Scientist: The target is a bacterial GIY-YIG domain-containing protein: MEYFVYIMTNKSKGTLYIGITNNLIRRVYEHKNELTDGFTKKYKIKRLVHFEVFDYVHNALQREKTLKHWKRDWKIRLIEELNPQWKDLWETICS

The starting antibody Fv, with heavy (HC) and light (LC) chains each numbered sequentially, is: VH: QITLKESGPTLVKPTQTLTLTCTFSGFSLSTYVVRVSWIRQPPGKALEWLALINYDDVTRNNPSLKSRLTVTKDTSKNQVVLTMTNMDPVDTATYYCARLGSGTYHDYWGQGTLVTVSS VL: DIQMTQSPSSLSTSVGDRVTITCRASQGIEPFLAWYQQKPGKAPKLLIYEAASLQSGVASRFSGSGSGTDFTFTISSLQPEDVATYFCQQKYEKPVTFGQGTKLEIK

Colleague: All structures and binding outcomes here are computed predictions, not measurements.

Scientist: The first trial pairs HC Y32L with LC E30L. What happens?

Colleague: HC Y32 rests against the target's F4 and F51, while LC E30 touches target W74 and hydrogen-bonds to it through the backbone. The pair ranks worse, so the start remains our reference, the best design so far. The variant cannot be placed reliably, leaving the cause open.

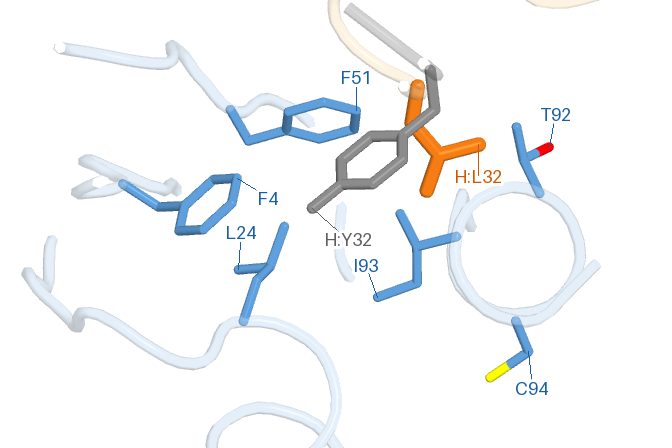
HC Y32L near target F4 and F51, with the old side chain gray, the new one orange and target residues blue. Dashes in these pictures mark polar contacts in a single prediction; some don't hold up in repeat predictions, and the text doesn't count them.

Scientist: What about HC Y55N with LC E50F?

Colleague: HC Y55 contacts target T92; LC E50 touches target W70 and forms a salt bridge with R63. The mutations are predicted to impair binding. No dependable pose emerges, but phenylalanine cannot keep that charge pair, which may contribute.

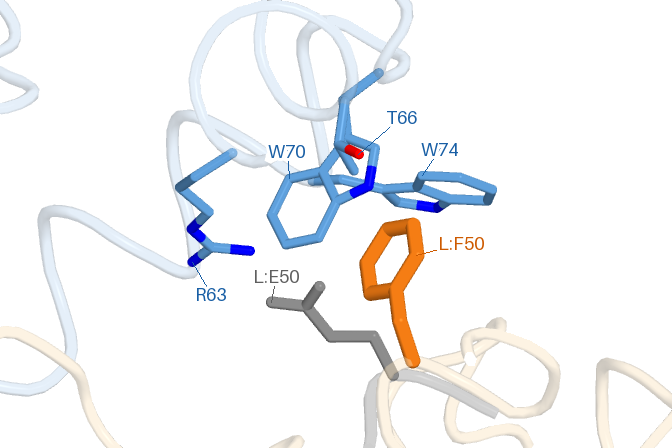
LC E50F overlaid on the reference pose, beside target R63 and W70.

Scientist: And HC G103N with LC Y92Q?

Colleague: HC G103 grazes target E52 and R63, and LC Y92 lies against target R77 and hydrogen-bonds to it. This ranks worse, with an uncertain pose. Crowding at the glycine or loss of the aromatic ring could be responsible.

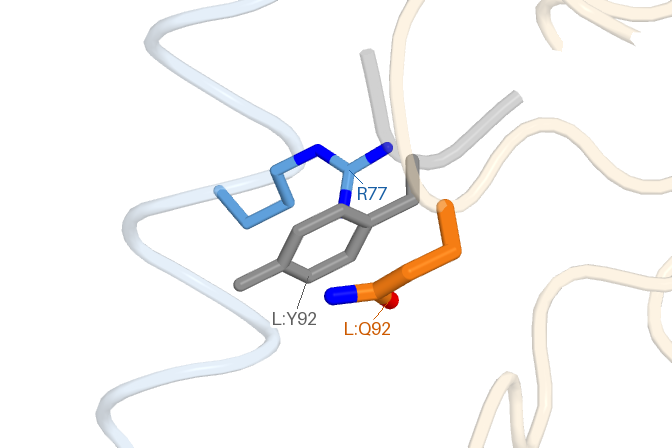
LC Y92Q beside target R77.

Scientist: How do HC V33I and LC P31A fare?

Colleague: HC V33 sits against target F51 and V53, and LC P31 against target W70 and W74. The variant ranks worse. Its placement is too uncertain for contacts to explain why.

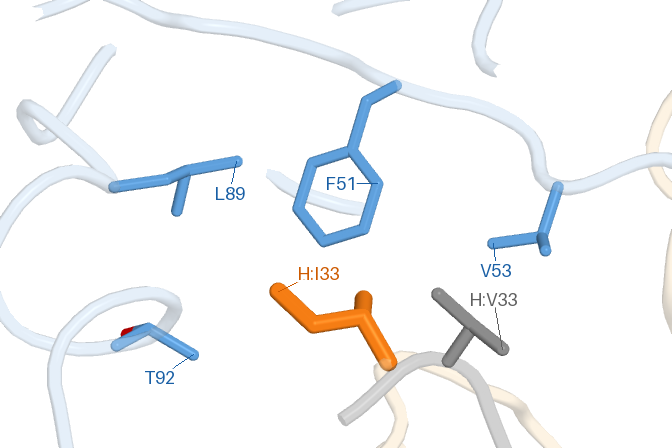
HC V33I near target F51 and V53.

Scientist: What of LC F32M with LC K94Y?

Colleague: LC F32 touches target W70, W74 and R77, while LC K94 pairs with the charge of target E81. The ranking is about the same, and the reference stays. Methionine keeps only R77, while tyrosine touches and hydrogen-bonds to E81. A neutral donor may therefore serve there, though the mutations could offset each other.

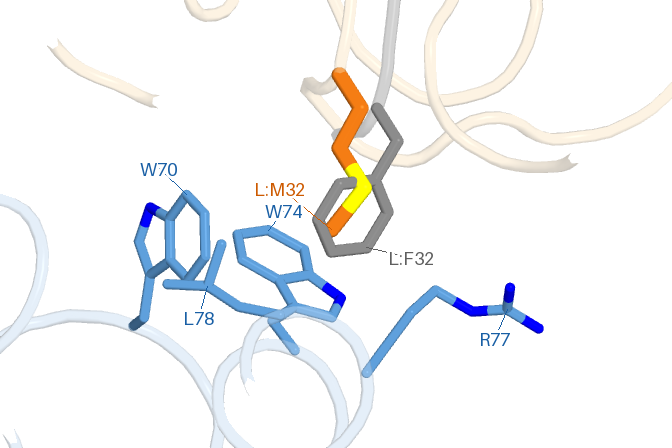
LC F32M among target W70, W74 and R77.

Scientist: Suppose we combine HC V33F and LC Y92E?

Colleague: That replaces the valine against target F51 and V53 and the tyrosine against target R77. It is predicted to impair binding. Without a trustworthy pose, excess bulk at HC 33 and the missing ring at LC 92 are only possibilities.

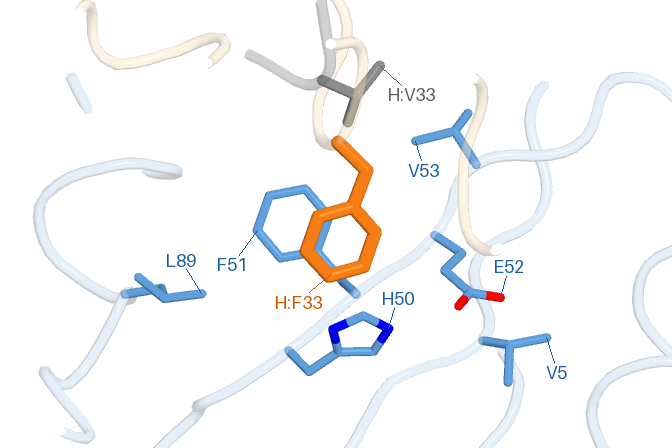
HC V33F overlaid on the reference pose, near target F51 and V53.

Scientist: And LC K91R with LC Y92W?

Colleague: LC K91 forms a salt bridge with target E81, and LC Y92 holds target R77. The result is essentially level, so neither is kept. Arginine preserves the bridge; tryptophan keeps the packing and backbone hydrogen bond but loses the side-chain one. HC D56 also gains a salt bridge to target K87. The tyrosine hydroxyl seems dispensable in this combination.

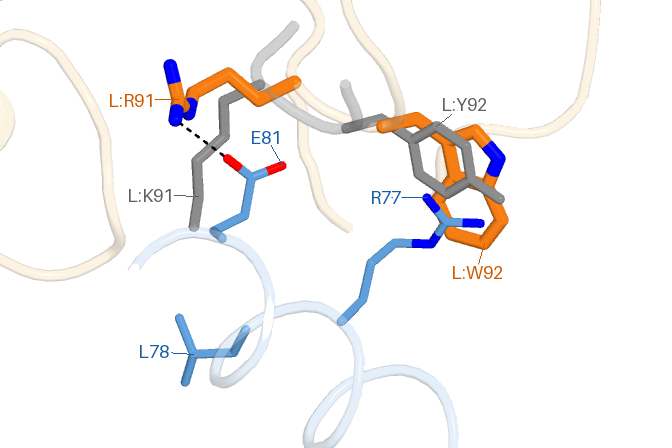
LC Y92W and LC K91R beside target R77 and E81.

Scientist: What do HC G103M and LC P31S do?

Colleague: The glycine lies at the edge of target E52 and R63, and the proline meets target W70 and W74. The pair ranks worse and has no reliable pose. HC 103 may have little room, or serine may cover the tryptophans poorly.

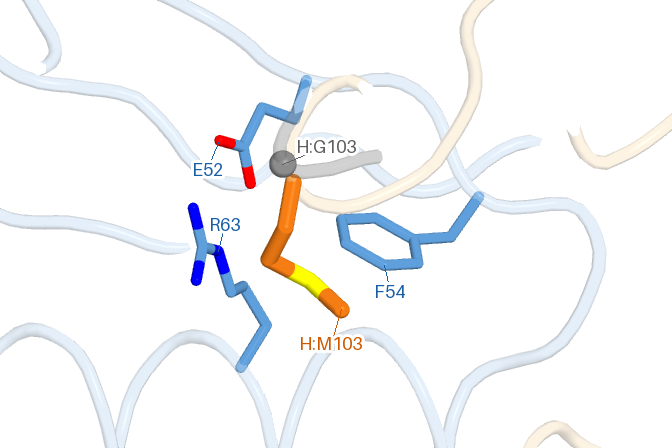
HC G103M near target E52, F54 and R63.

Scientist: How about HC V33S with HC S102I?

Colleague: HC V33 contacts target F51 and V53; HC S102 touches target F54 and hydrogen-bonds to the V53 backbone. This is predicted to improve binding and becomes the reference. HC S33 only brushes F51, while HC I102 gives up the hydrogen bond and lies against F54 and R63. The added nonpolar surface may outweigh the losses, although neither mutation is tested alone.

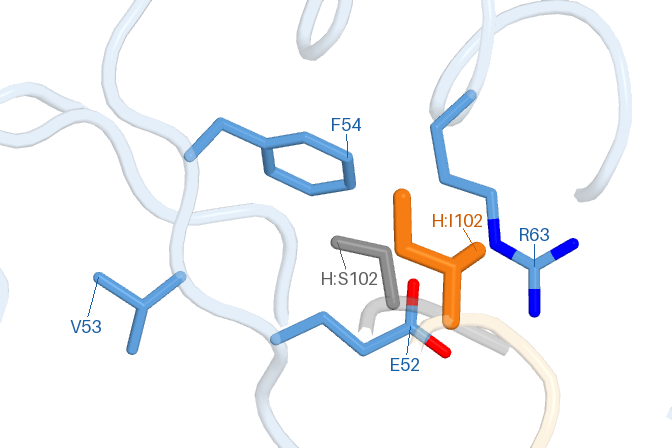
HC S102I among target V53, F54 and R63.

Scientist: What follows from LC P31Y with LC Y92E?

Colleague: The proline touches target W70 and W74, and the tyrosine packs and hydrogen-bonds with target R77. The variant ranks worse. LC Y31 keeps only W74, and LC E92 trades the old contacts for a salt bridge to R77, while LC E30 gains a hydrogen bond to W74. These polar gains apparently fail to repay the lost contacts.

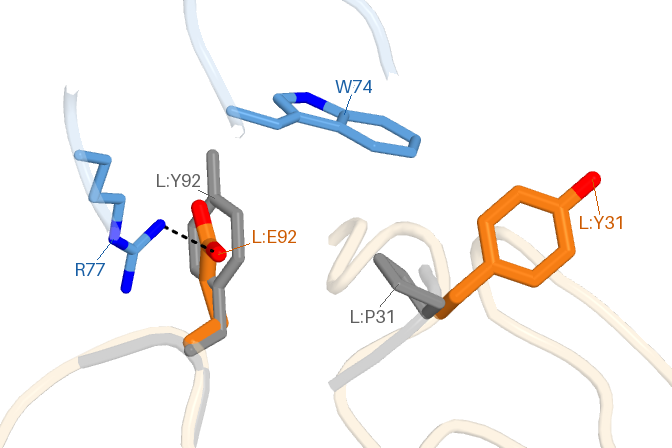
LC Y92E and LC P31Y near target R77 and W74, with the old binder overlaid on the new pose.

Scientist: And LC P31I with LC V96W?

Colleague: LC P31 meets target W70 and W74, whereas LC V96 has no consistent partner. The pair ranks better and is carried forward. Isoleucine retains both tryptophans, LC W96 reaches target E81 with packing and a hydrogen bond, and LC E30 adds a hydrogen bond to W74. The larger side chain plausibly fills unused space while the tryptophans stay covered.

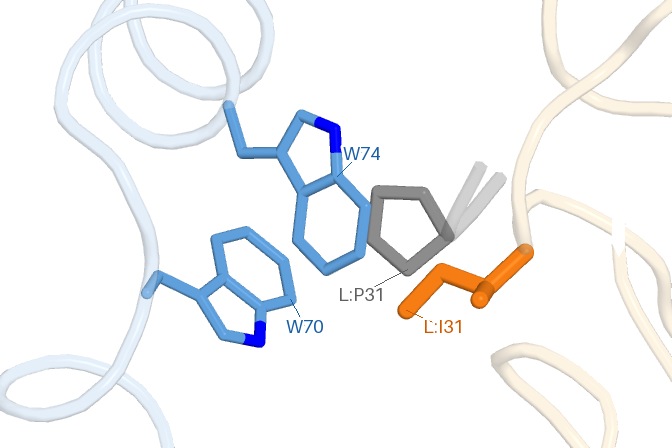
LC P31I beside target W70 and W74.

Scientist: What about HC Y32S with HC I102M?

Colleague: HC Y32 now just skims target T92 and I93, while HC I102 presses against target F54 and R63. This ranks far worse. The pose shifts: HC S32 has no stable contact and HC M102 merely grazes target E52, though HC S33 settles against target F51. Losing the isoleucine's packing is a likely contributor, but the serine may share the blame.

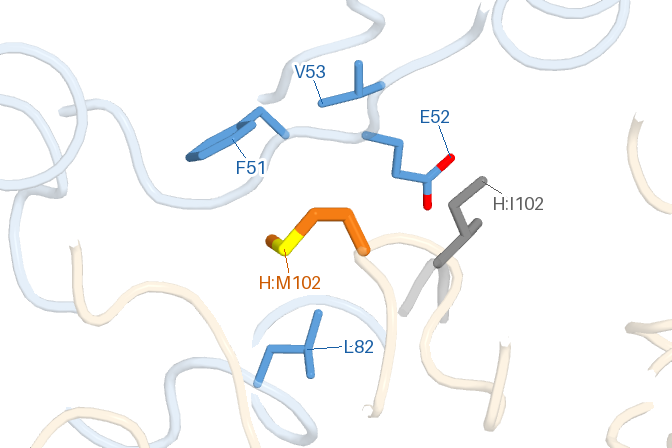
HC I102M near target E52 and V53, with the old binder overlaid on the new pose.

Scientist: How do HC Y32L and LC E30L fare on this reference?

Colleague: The tyrosine is marginal at target T92 and I93, and the glutamate touches and hydrogen-bonds to target W74. This time the pair is predicted to improve binding, giving a new reference. In a shifted pose, HC L32 nestles against target F4, F51 and I93, and LC L30 against target W74 and R77. HC S30 and HC R60 gain hydrogen bonds to target E2 and the L82 backbone respectively, while HC T104 leaves target E81. The same mutations rank worse in the first trial, so their value depends on the surrounding sequence, perhaps through the poses it allows.

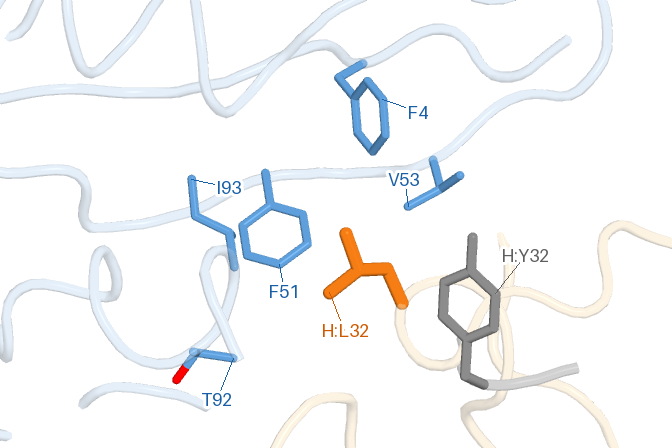
HC Y32L near target F4, F51 and I93, with the old binder overlaid on the new pose.

Scientist: And LC L30W with LC Y92W?

Colleague: The leucine contacts target W74 and R77; the tyrosine lies against R77 with a backbone hydrogen bond. The combination ranks worse. LC W92 preserves the tyrosine's contacts, but LC W30 keeps only W74. The binder moves, gaining heavy-chain contacts at target L82 and losing those at E2 and F4. Bulk at LC 30 may drive this, since LC Y92W is tolerated in an earlier pairing.

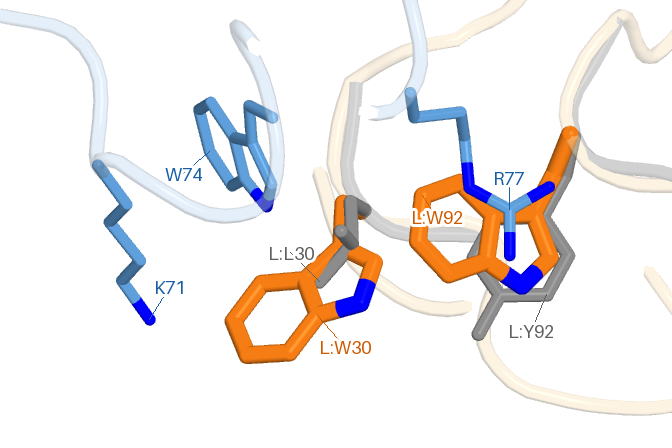
LC L30W and LC Y92W near target W74 and R77, with the old binder overlaid on the new pose.

Scientist: What happens with HC R35G and LC L30E?

Colleague: HC R35 hardly reaches target L82, and LC L30 rests on target W74 and R77. This ranks better and becomes the reference. HC G35 remains marginal, while the restored LC E30 touches and hydrogen-bonds to W74 and forms a salt bridge with target K71. The pose shifts, taking HC L32 from target F4 to N83 and L89, and bringing HC T31 onto target F51. Both the charge pair and the removal of a bulky arginine could help.

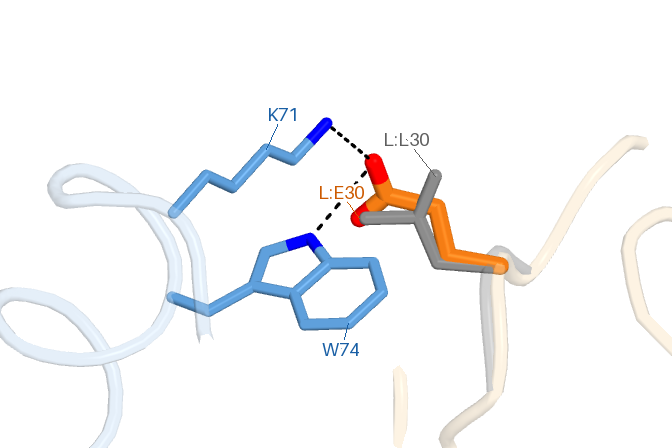
LC L30E near target K71 and W74, with the old binder overlaid on the new pose.

Scientist: And HC V58Y with LC F32H?

Colleague: HC V58 touches target P84, and LC F32 meets target W74 and R77. The pair is predicted to impair binding, so the reference stands. Tyrosine keeps P84, but histidine keeps only R77. HC I102 also loses target E52, while HC L100 gains target L82. Histidine's polarity may suit this patch poorly; lost W74 contact is an incomplete explanation, since the LC F32M variant loses it too and holds level.

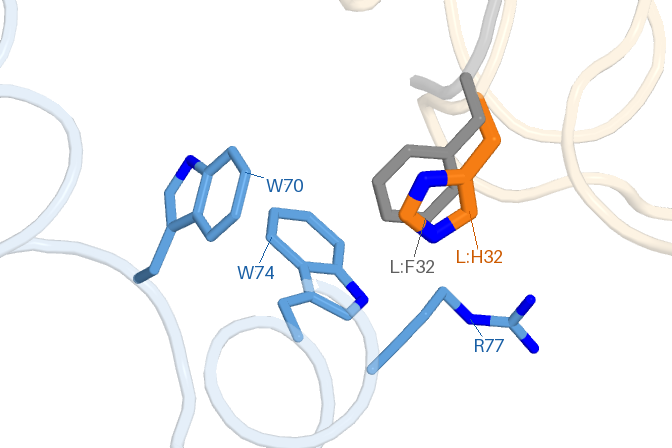
LC F32H among target W70, W74 and R77.

Scientist: Which design ranks highest overall?

Colleague: The one carrying HC Y32L, V33S, R35G and S102I with LC P31I and V96W. It ranks far better than the start, with a confidently predicted interface: VH: QITLKESGPTLVKPTQTLTLTCTFSGFSLSTLSVGVSWIRQPPGKALEWLALINYDDVTRNNPSLKSRLTVTKDTSKNQVVLTMTNMDPVDTATYYCARLGIGTYHDYWGQGTLVTVSS VL: DIQMTQSPSSLSTSVGDRVTITCRASQGIEIFLAWYQQKPGKAPKLLIYEAASLQSGVASRFSGSGSGTDFTFTISSLQPEDVATYFCQQKYEKPWTFGQGTKLEIK

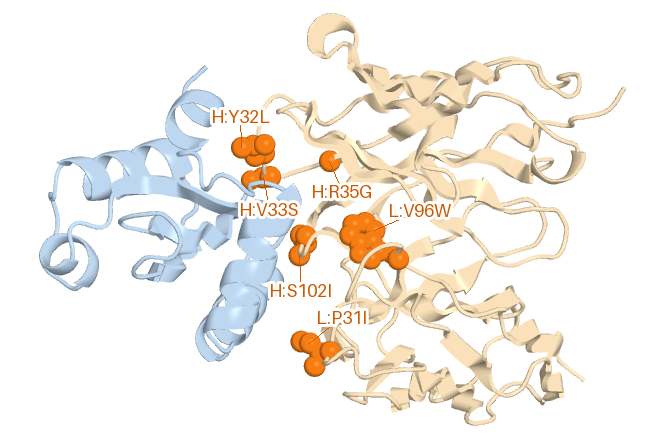
The final complex, with the target pale blue, the binder pale orange and side chains that differ from the start as orange spheres.

Scientist: So what does this target want from a binder?

Colleague: The mutations come in pairs, so individual preferences are inferred. The predictions favor nonpolar cover for target W70, W74 and R77, from isoleucine at LC 31 and aromatic rings at LC 32 and LC 92. Complementary charges surround that patch: LC E30 with target K71, LC E50 with target R63, and LC K94 with target E81, which LC W96 also contacts.

On the heavy chain, they favor isoleucine at HC 102 against target F54 and R63, and small residues at HC 33, 35 and 103. HC S33 hydrogen-bonds to the target's F51 backbone, and HC D56 pairs with target K87. Leucine at HC 32 suits the later designs but depends on context.

They disfavor combinations that enlarge HC 33 or HC 103, put tryptophan at LC 30, remove the charge at LC 50, or replace the LC 92 ring with a polar side chain, even one that offers a salt bridge.